A phenylalanine on a target helix, flanked by aspartates on one side and a methionine on the other, marks the middle of this site. The target is a KEOPS complex subunit from Methanothermobacter, and the binder is a nanobody.

Target sequence: MNPELQPQNRQKKMMISITIKAEYESREEAEIMKRALEPDNASFVESEIQGSEVRFTTEADSIGTALNTADDLIFSEMVVEKMMKPCDTD

Starting nanobody: EVQLVESGGGLVQPGGSLRLSCAASGFIFSIATLAWYRQAPGKGRELVAGIRRSGTAKYADSVKGRFTISRDNAKNTLYLQMNSLRPEDTAVYYCAAFGLDLDTGIITNHWGQGTLVTVSS

The predicted pose of the binder on its target:
């Protein structure tokens, strides 16, 4: 399964895209999380909010690099999430 | 369907040890970022330890030197070795995974049901 088979990935070099969906209990929590992580993701991670969800997208020319960026973001999100009210399991 | 099933919780005396396990399925375990969280009564959920797909780990200051997170990719299992347990470690411990969805290419977070650890004399 490879989401980078879309037409926009036919540019000069092949890019791999990974999207992280982080669900929160409210839009307010989503906005807090997005803002808290923006300094870490400004140069290589795009982020947007839809409802109570933040979507972080990273692009790289290899799956290894994309996954490493995703790991770094997830670890940063783990620290910030500690500061919020507990979320129930889905 | 993603499933995370914790086990290994129980009642233990201060200074004792427990090993928690989390059996995982429904996602590509070997490339997932994994974590243990805990929630004590009346408190928020807090990170205990996280582990990258590379095996590199981080710990909350309150558990450093006492707890060890590890993963066994061959068994799709995440572990937390808890040594030198203290009453303040009493909590429900949750397994968490940030796994790649094979159909969409999207990483989402998933949680187990939790396993209770009680540290009491």

All structures and outcomes here are computed, and none has been checked by experiment. Numbering runs sequentially along each chain and follows no antibody scheme.

That phenylalanine, F75, initially meets binder T33, R52 and K58. Binder R52 also forms a salt bridge with target D72, while binder F98 rests against target I74 and M78. Beside the helix, CDR3 pairs with a target strand through the backbone of I107. This nanobody is the first working design.

## Variant 1: position 102

Replacing L with V at position 102 leaves the ranking about the same. Neither side chain holds a steady contact with the target from this CDR3 position, so shortening it probably matters little. The working design keeps leucine.

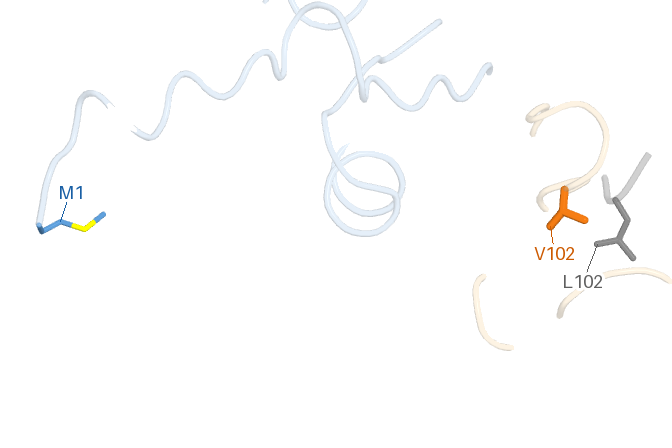
L to V at position 102 with target M1, showing the old side chain in gray, the new one in orange and the target in blue. Throughout, dashed lines are the polar contacts of just the one model drawn; the text counts only contacts that most of the models share.

## Variant 2: position 98

F to M at position 98 underperforms in silico. The CDR3 phenylalanine lies against target I74 and M78, whereas the methionine variant cannot be placed with confidence. A flexible chain may be a poor substitute for a flat, rigid ring, even though both are hydrophobic.

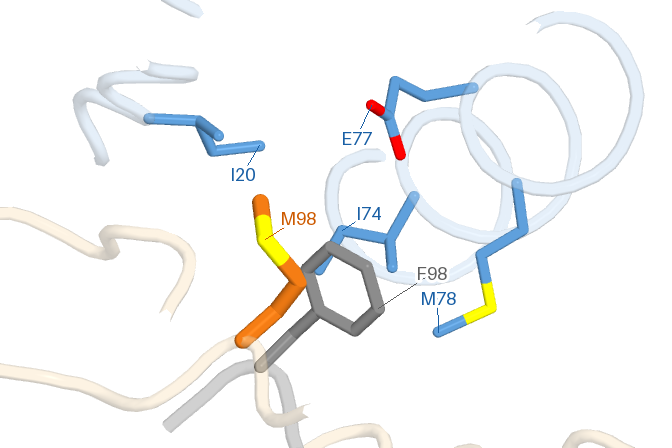
F to M at position 98, with target I20, I74, E77 and M78.

## Variant 3: position 109

N to L at position 109 ranks better and enters the working design. The CDR3 asparagine only grazes target K21 and E23, and leucine brushes K21 and M84 just as lightly. A nonpolar side chain may suit the nearby methionine, but such faint contacts do not really explain the gain.

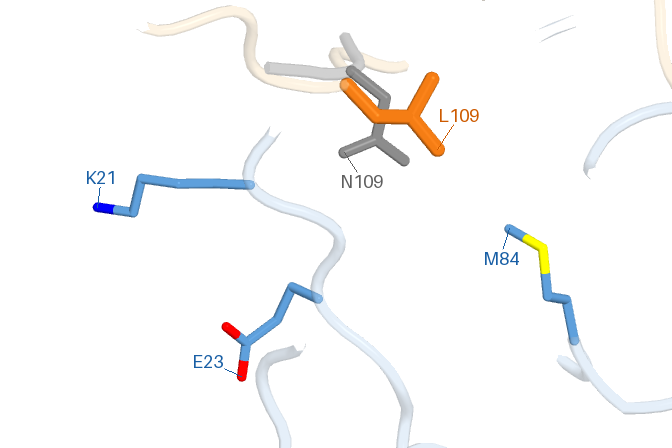
N to L at position 109, with target K21, E23 and M84.

## Variant 4: position 100

L to F at position 100 is disfavored by the calculation. Leucine in this CDR3 position skims target I18 and L67, while phenylalanine settles against I18 and I63. The fuller contact does not account for the poorer result, and it shows that more packing is not automatically an advantage. Leucine stays.

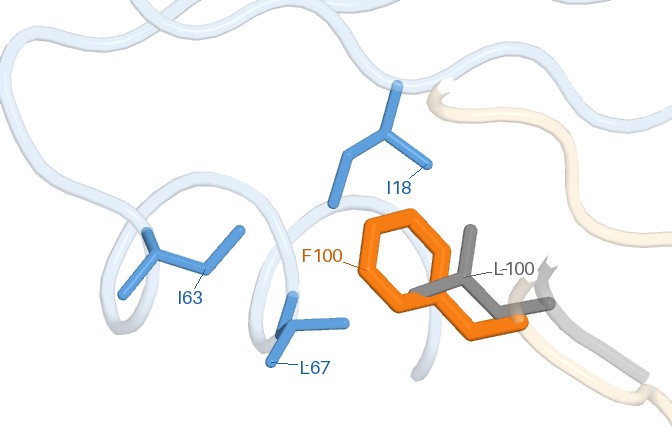
L to F at position 100, with target I18, I63 and L67.

## Variant 5: positions 33 and 107

Together, T to K at position 33 and I to Y at position 107 rank far worse. Binder T33 normally hydrogen-bonds to target D71 and touches I74 and F75, while binder I107 fits among target I18, I20 and I74. The variant has no reliable pose. Either larger side chain could crowd the interface, and their effects cannot be separated.

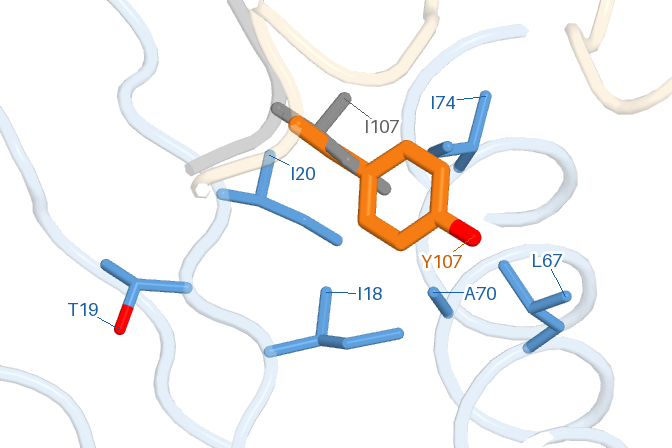
I to Y at position 107, laid onto the earlier design's pose, with target I18, T19, I20, L67, A70 and I74.

## Variant 6: position 98

With F to G at position 98, the design underperforms by a wide margin in silico. Glycine removes the ring that meets target I74 and M78, and no dependable binding geometry emerges. Since methionine costs less, hydrophobic bulk seems to matter here, though glycine may also loosen the base of CDR3.

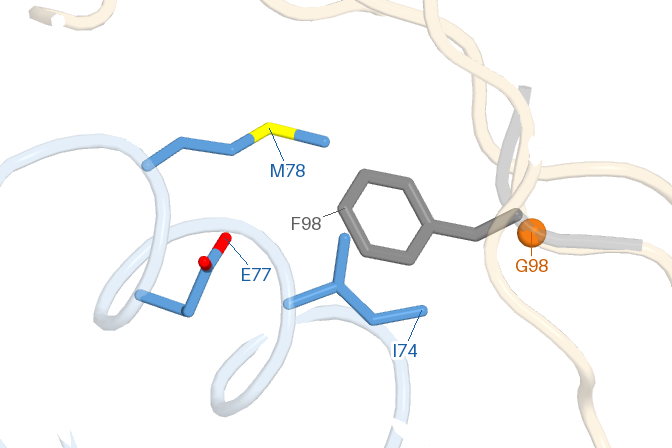
F to G at position 98, with target I74, E77 and M78.

## Variant 7: positions 52 and 105

R to N at position 52, combined with G to D at position 105, ranks worse. In CDR2, asparagine touches target D71 and F75 but lacks arginine's salt bridge to D72. In CDR3, aspartate keeps glycine's backbone hydrogen bond to target T19. Losing a positive charge beside two aspartates is a plausible cause, but either replacement could be responsible.

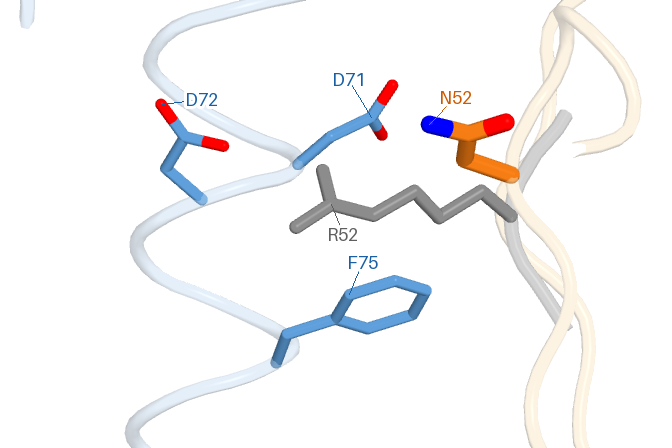
R to N at position 52, with target D71, D72 and F75.

## Variant 8: position 105

On its own, G to K at position 105 is disfavored by the calculation. The backbone hydrogen bond to target T19 survives, so the contacts offer no explanation. Perhaps the loop prefers a backbone shape that glycine adopts most easily. The working design still carries only the leucine at 109 as a change.

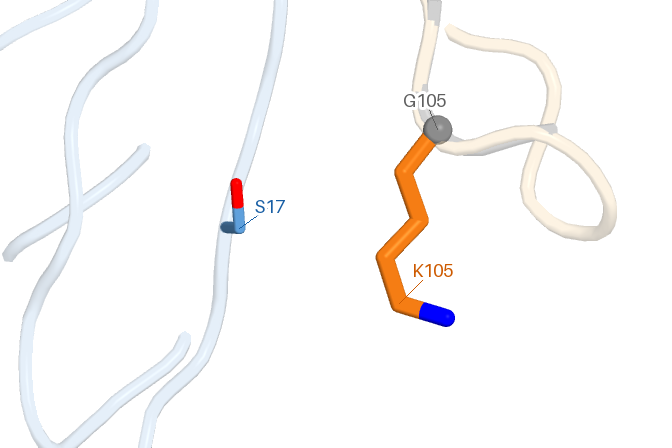
G to K at position 105, with target S17.

## Variant 9: positions 33 and 58

T to P at position 33 and K to L at position 58 jointly outperform the working design in silico, and both are carried forward. Proline gives up threonine's hydrogen bond to target D71 and its contact with F75, lying instead against D71 and I74. Leucine keeps lysine's contacts with target F75 and V79 and adds M78, a natural match for this nonpolar patch.

Elsewhere, binder R53 gains a backbone hydrogen bond to target D71, and binder D61 forms a salt bridge with target K82. The interface may have settled a little differently, and neither replacement can take sole credit.

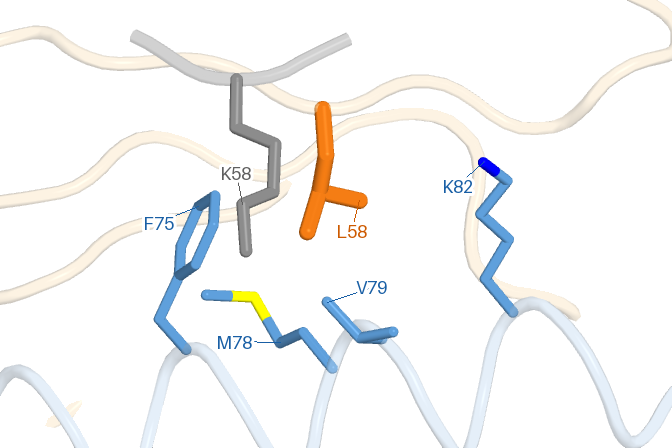
K to L at position 58, with target F75, M78, V79 and K82.

## Variant 10: positions 52 and 58

Pairing R to K at position 52 with L to T at position 58 gives a variant that ranks worse. Arginine now bridges both target D71 and D72, whereas lysine pairs only with D72. Threonine retains target F75 but loses M78 and V79. Binder F98 picks up M78, yet framework Y37 and D61 lose their links to target E81 and K82, respectively. Either replacement could contribute.

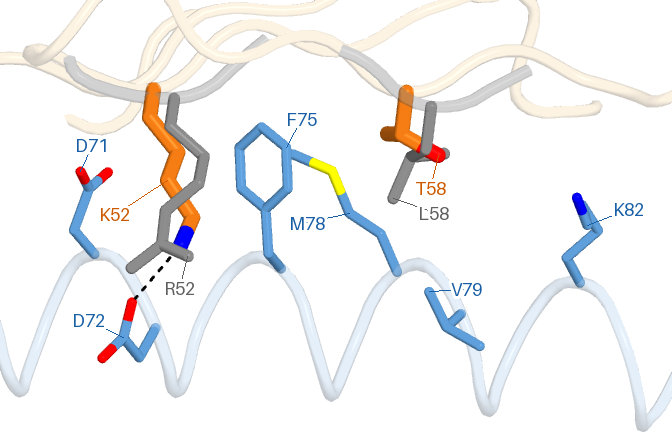
R to K at position 52 and L to T at position 58, with target D71, D72, F75, M78, V79 and K82.

## Variant 11: position 58

L to A at position 58 underperforms in silico. Where leucine covers target F75, M78 and V79, alanine scarcely reaches F75. As in the threonine variant, binder F98 gains target M78 while the framework links to target E81 and K82 disappear. This suggests that leucine both covers the patch and helps seat the framework against the helix.

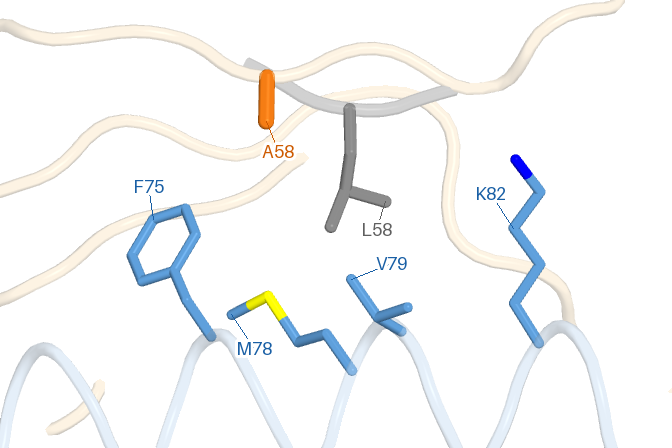
L to A at position 58, with target F75, M78, V79 and K82.

## Variant 12: position 52

Taken alone, R to K at position 52 ranks worse. Lysine preserves the packing against target D71 and F75 and the salt bridge to D72, but loses the bridge to D71. Binder F98 again gains target M78. Positive charge by itself seems insufficient, probably because arginine's broad guanidinium group can span both carboxylates.

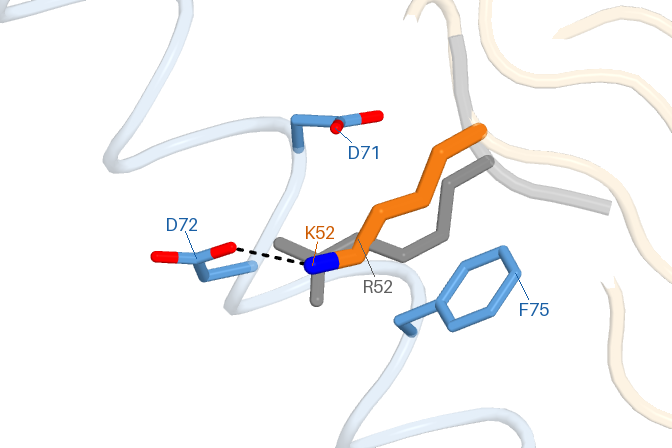
R to K at position 52, with target D71, D72 and F75.

## Variant 13: position 107

I to V at position 107 is disfavored by the calculation. Valine maintains the backbone hydrogen bonds to target T19 and K21 and still meets I20, but it no longer reaches I18 or I74. Binder K64 also comes close to the like-charged target K82. Isoleucine's extra carbon appears to let one side chain join the target's strand and helix, and isoleucine stays.

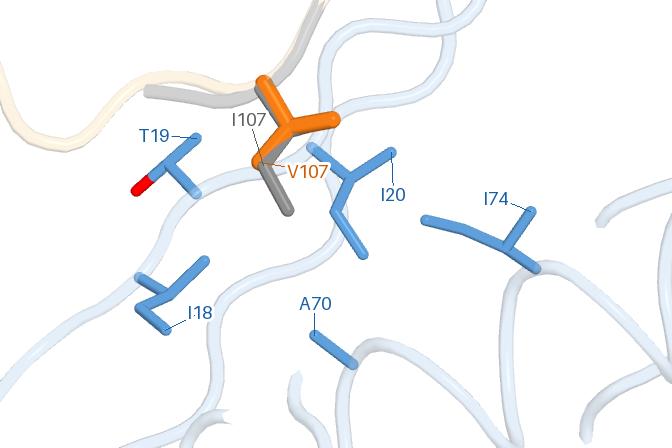
I to V at position 107, with target I18, T19, I20, A70 and I74.

## Variant 14: position 53

R to H at position 53 ranks about level with the working design. Histidine still rests on target D71 but loses the hydrogen bond to N68 and the backbone hydrogen bond to D71. These CDR2 bonds apparently add little net benefit, perhaps because water can satisfy the same groups. Arginine is retained.

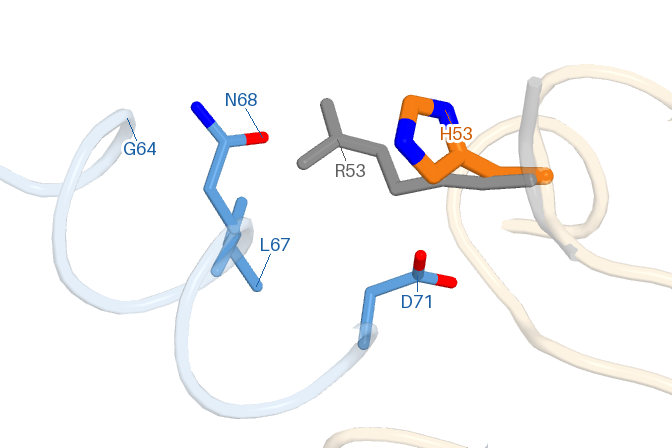
R to H at position 53, with target G64, L67, N68 and D71.

## Variant 15: position 98

F to W at position 98 is favored by the calculation and joins the working design. Phenylalanine at this stage contacts only target I74, while the larger indole also reaches I20 and A22 on the strand. That reach seems to outweigh binder P33 losing target D71 and binder K64 approaching target K82. Alongside the methionine and glycine results, it points to a preference for a large aromatic ring.

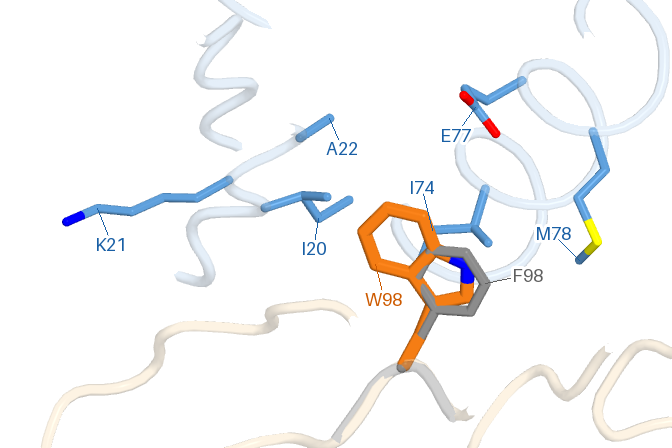
F to W at position 98, with target I20, K21, A22, I74, E77 and M78.

## Variant 16: position 31

After I to F at position 31, the ranking is essentially unchanged. Both CDR1 side chains lean on target L67, which seems to accept either shape. Binder P33, R53 and L100 gain contacts with target D71, L67 and I18, respectively, and the two lysines separate, all without evident benefit. Isoleucine remains.

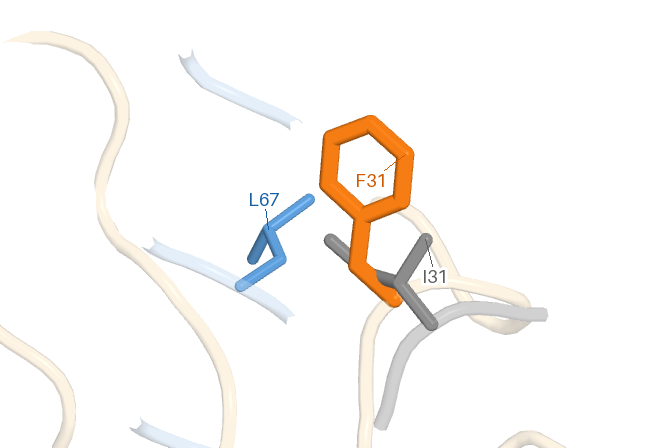
I to F at position 31, with target L67.

## Variant 17: position 102

L to E at position 102 makes no appreciable difference in silico and is not kept. Neither residue engages the target steadily, although binder R45 gains a backbone hydrogen bond to target K85. Tolerance of both valine and glutamate fits a position outside the interface.

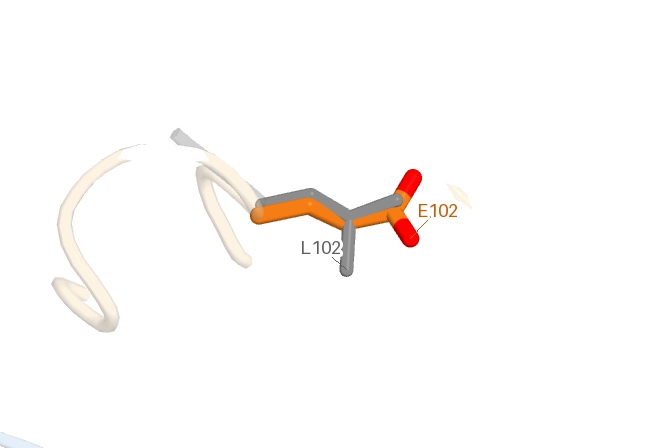
L to E at position 102, with no target residue near enough to be drawn.

## What the target asks of a binder

The best design overall is variant 15, which ranks far better than the start and has a confidently predicted interface. It carries T to P at position 33, K to L at position 58, F to W at position 98 and N to L at position 109.

Final nanobody: EVQLVESGGGLVQPGGSLRLSCAASGFIFSIAPLAWYRQAPGKGRELVAGIRRSGTALYADSVKGRFTISRDNAKNTLYLQMNSLRPEDTAVYYCAAWGLDLDTGIITLHWGQGTLVTVSS

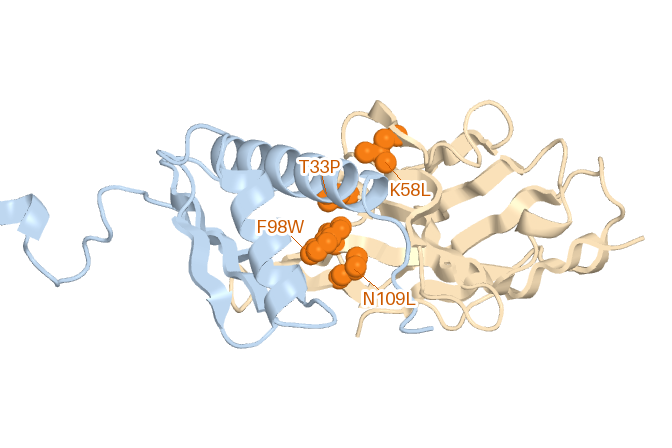
The final complex, with the target in pale blue, the binder in pale orange and the side chains that differ from the start as orange spheres.

The predictions favor a binder that fills the hydrophobic seam between the target's strand and helix, with tryptophan at 98 and isoleucine at 107, while the CDR3 backbone pairs with target T19 and K21. Along the helix, they favor arginine at 52 for target D71 and D72, and leucine at 58 for target F75, M78 and V79, accompanied by framework links to target E81 and K82. Binder L109 helps for unclear reasons, and P33 is supported only in combination with L58.

The calculations argue against smaller side chains at binder positions 58, 98 and 107, lysine at 52 or 105, phenylalanine at 100, and enlarging 33 and 107 together. Positions 31, 53 and 102 tolerate the replacements tried and appear to offer the most freedom.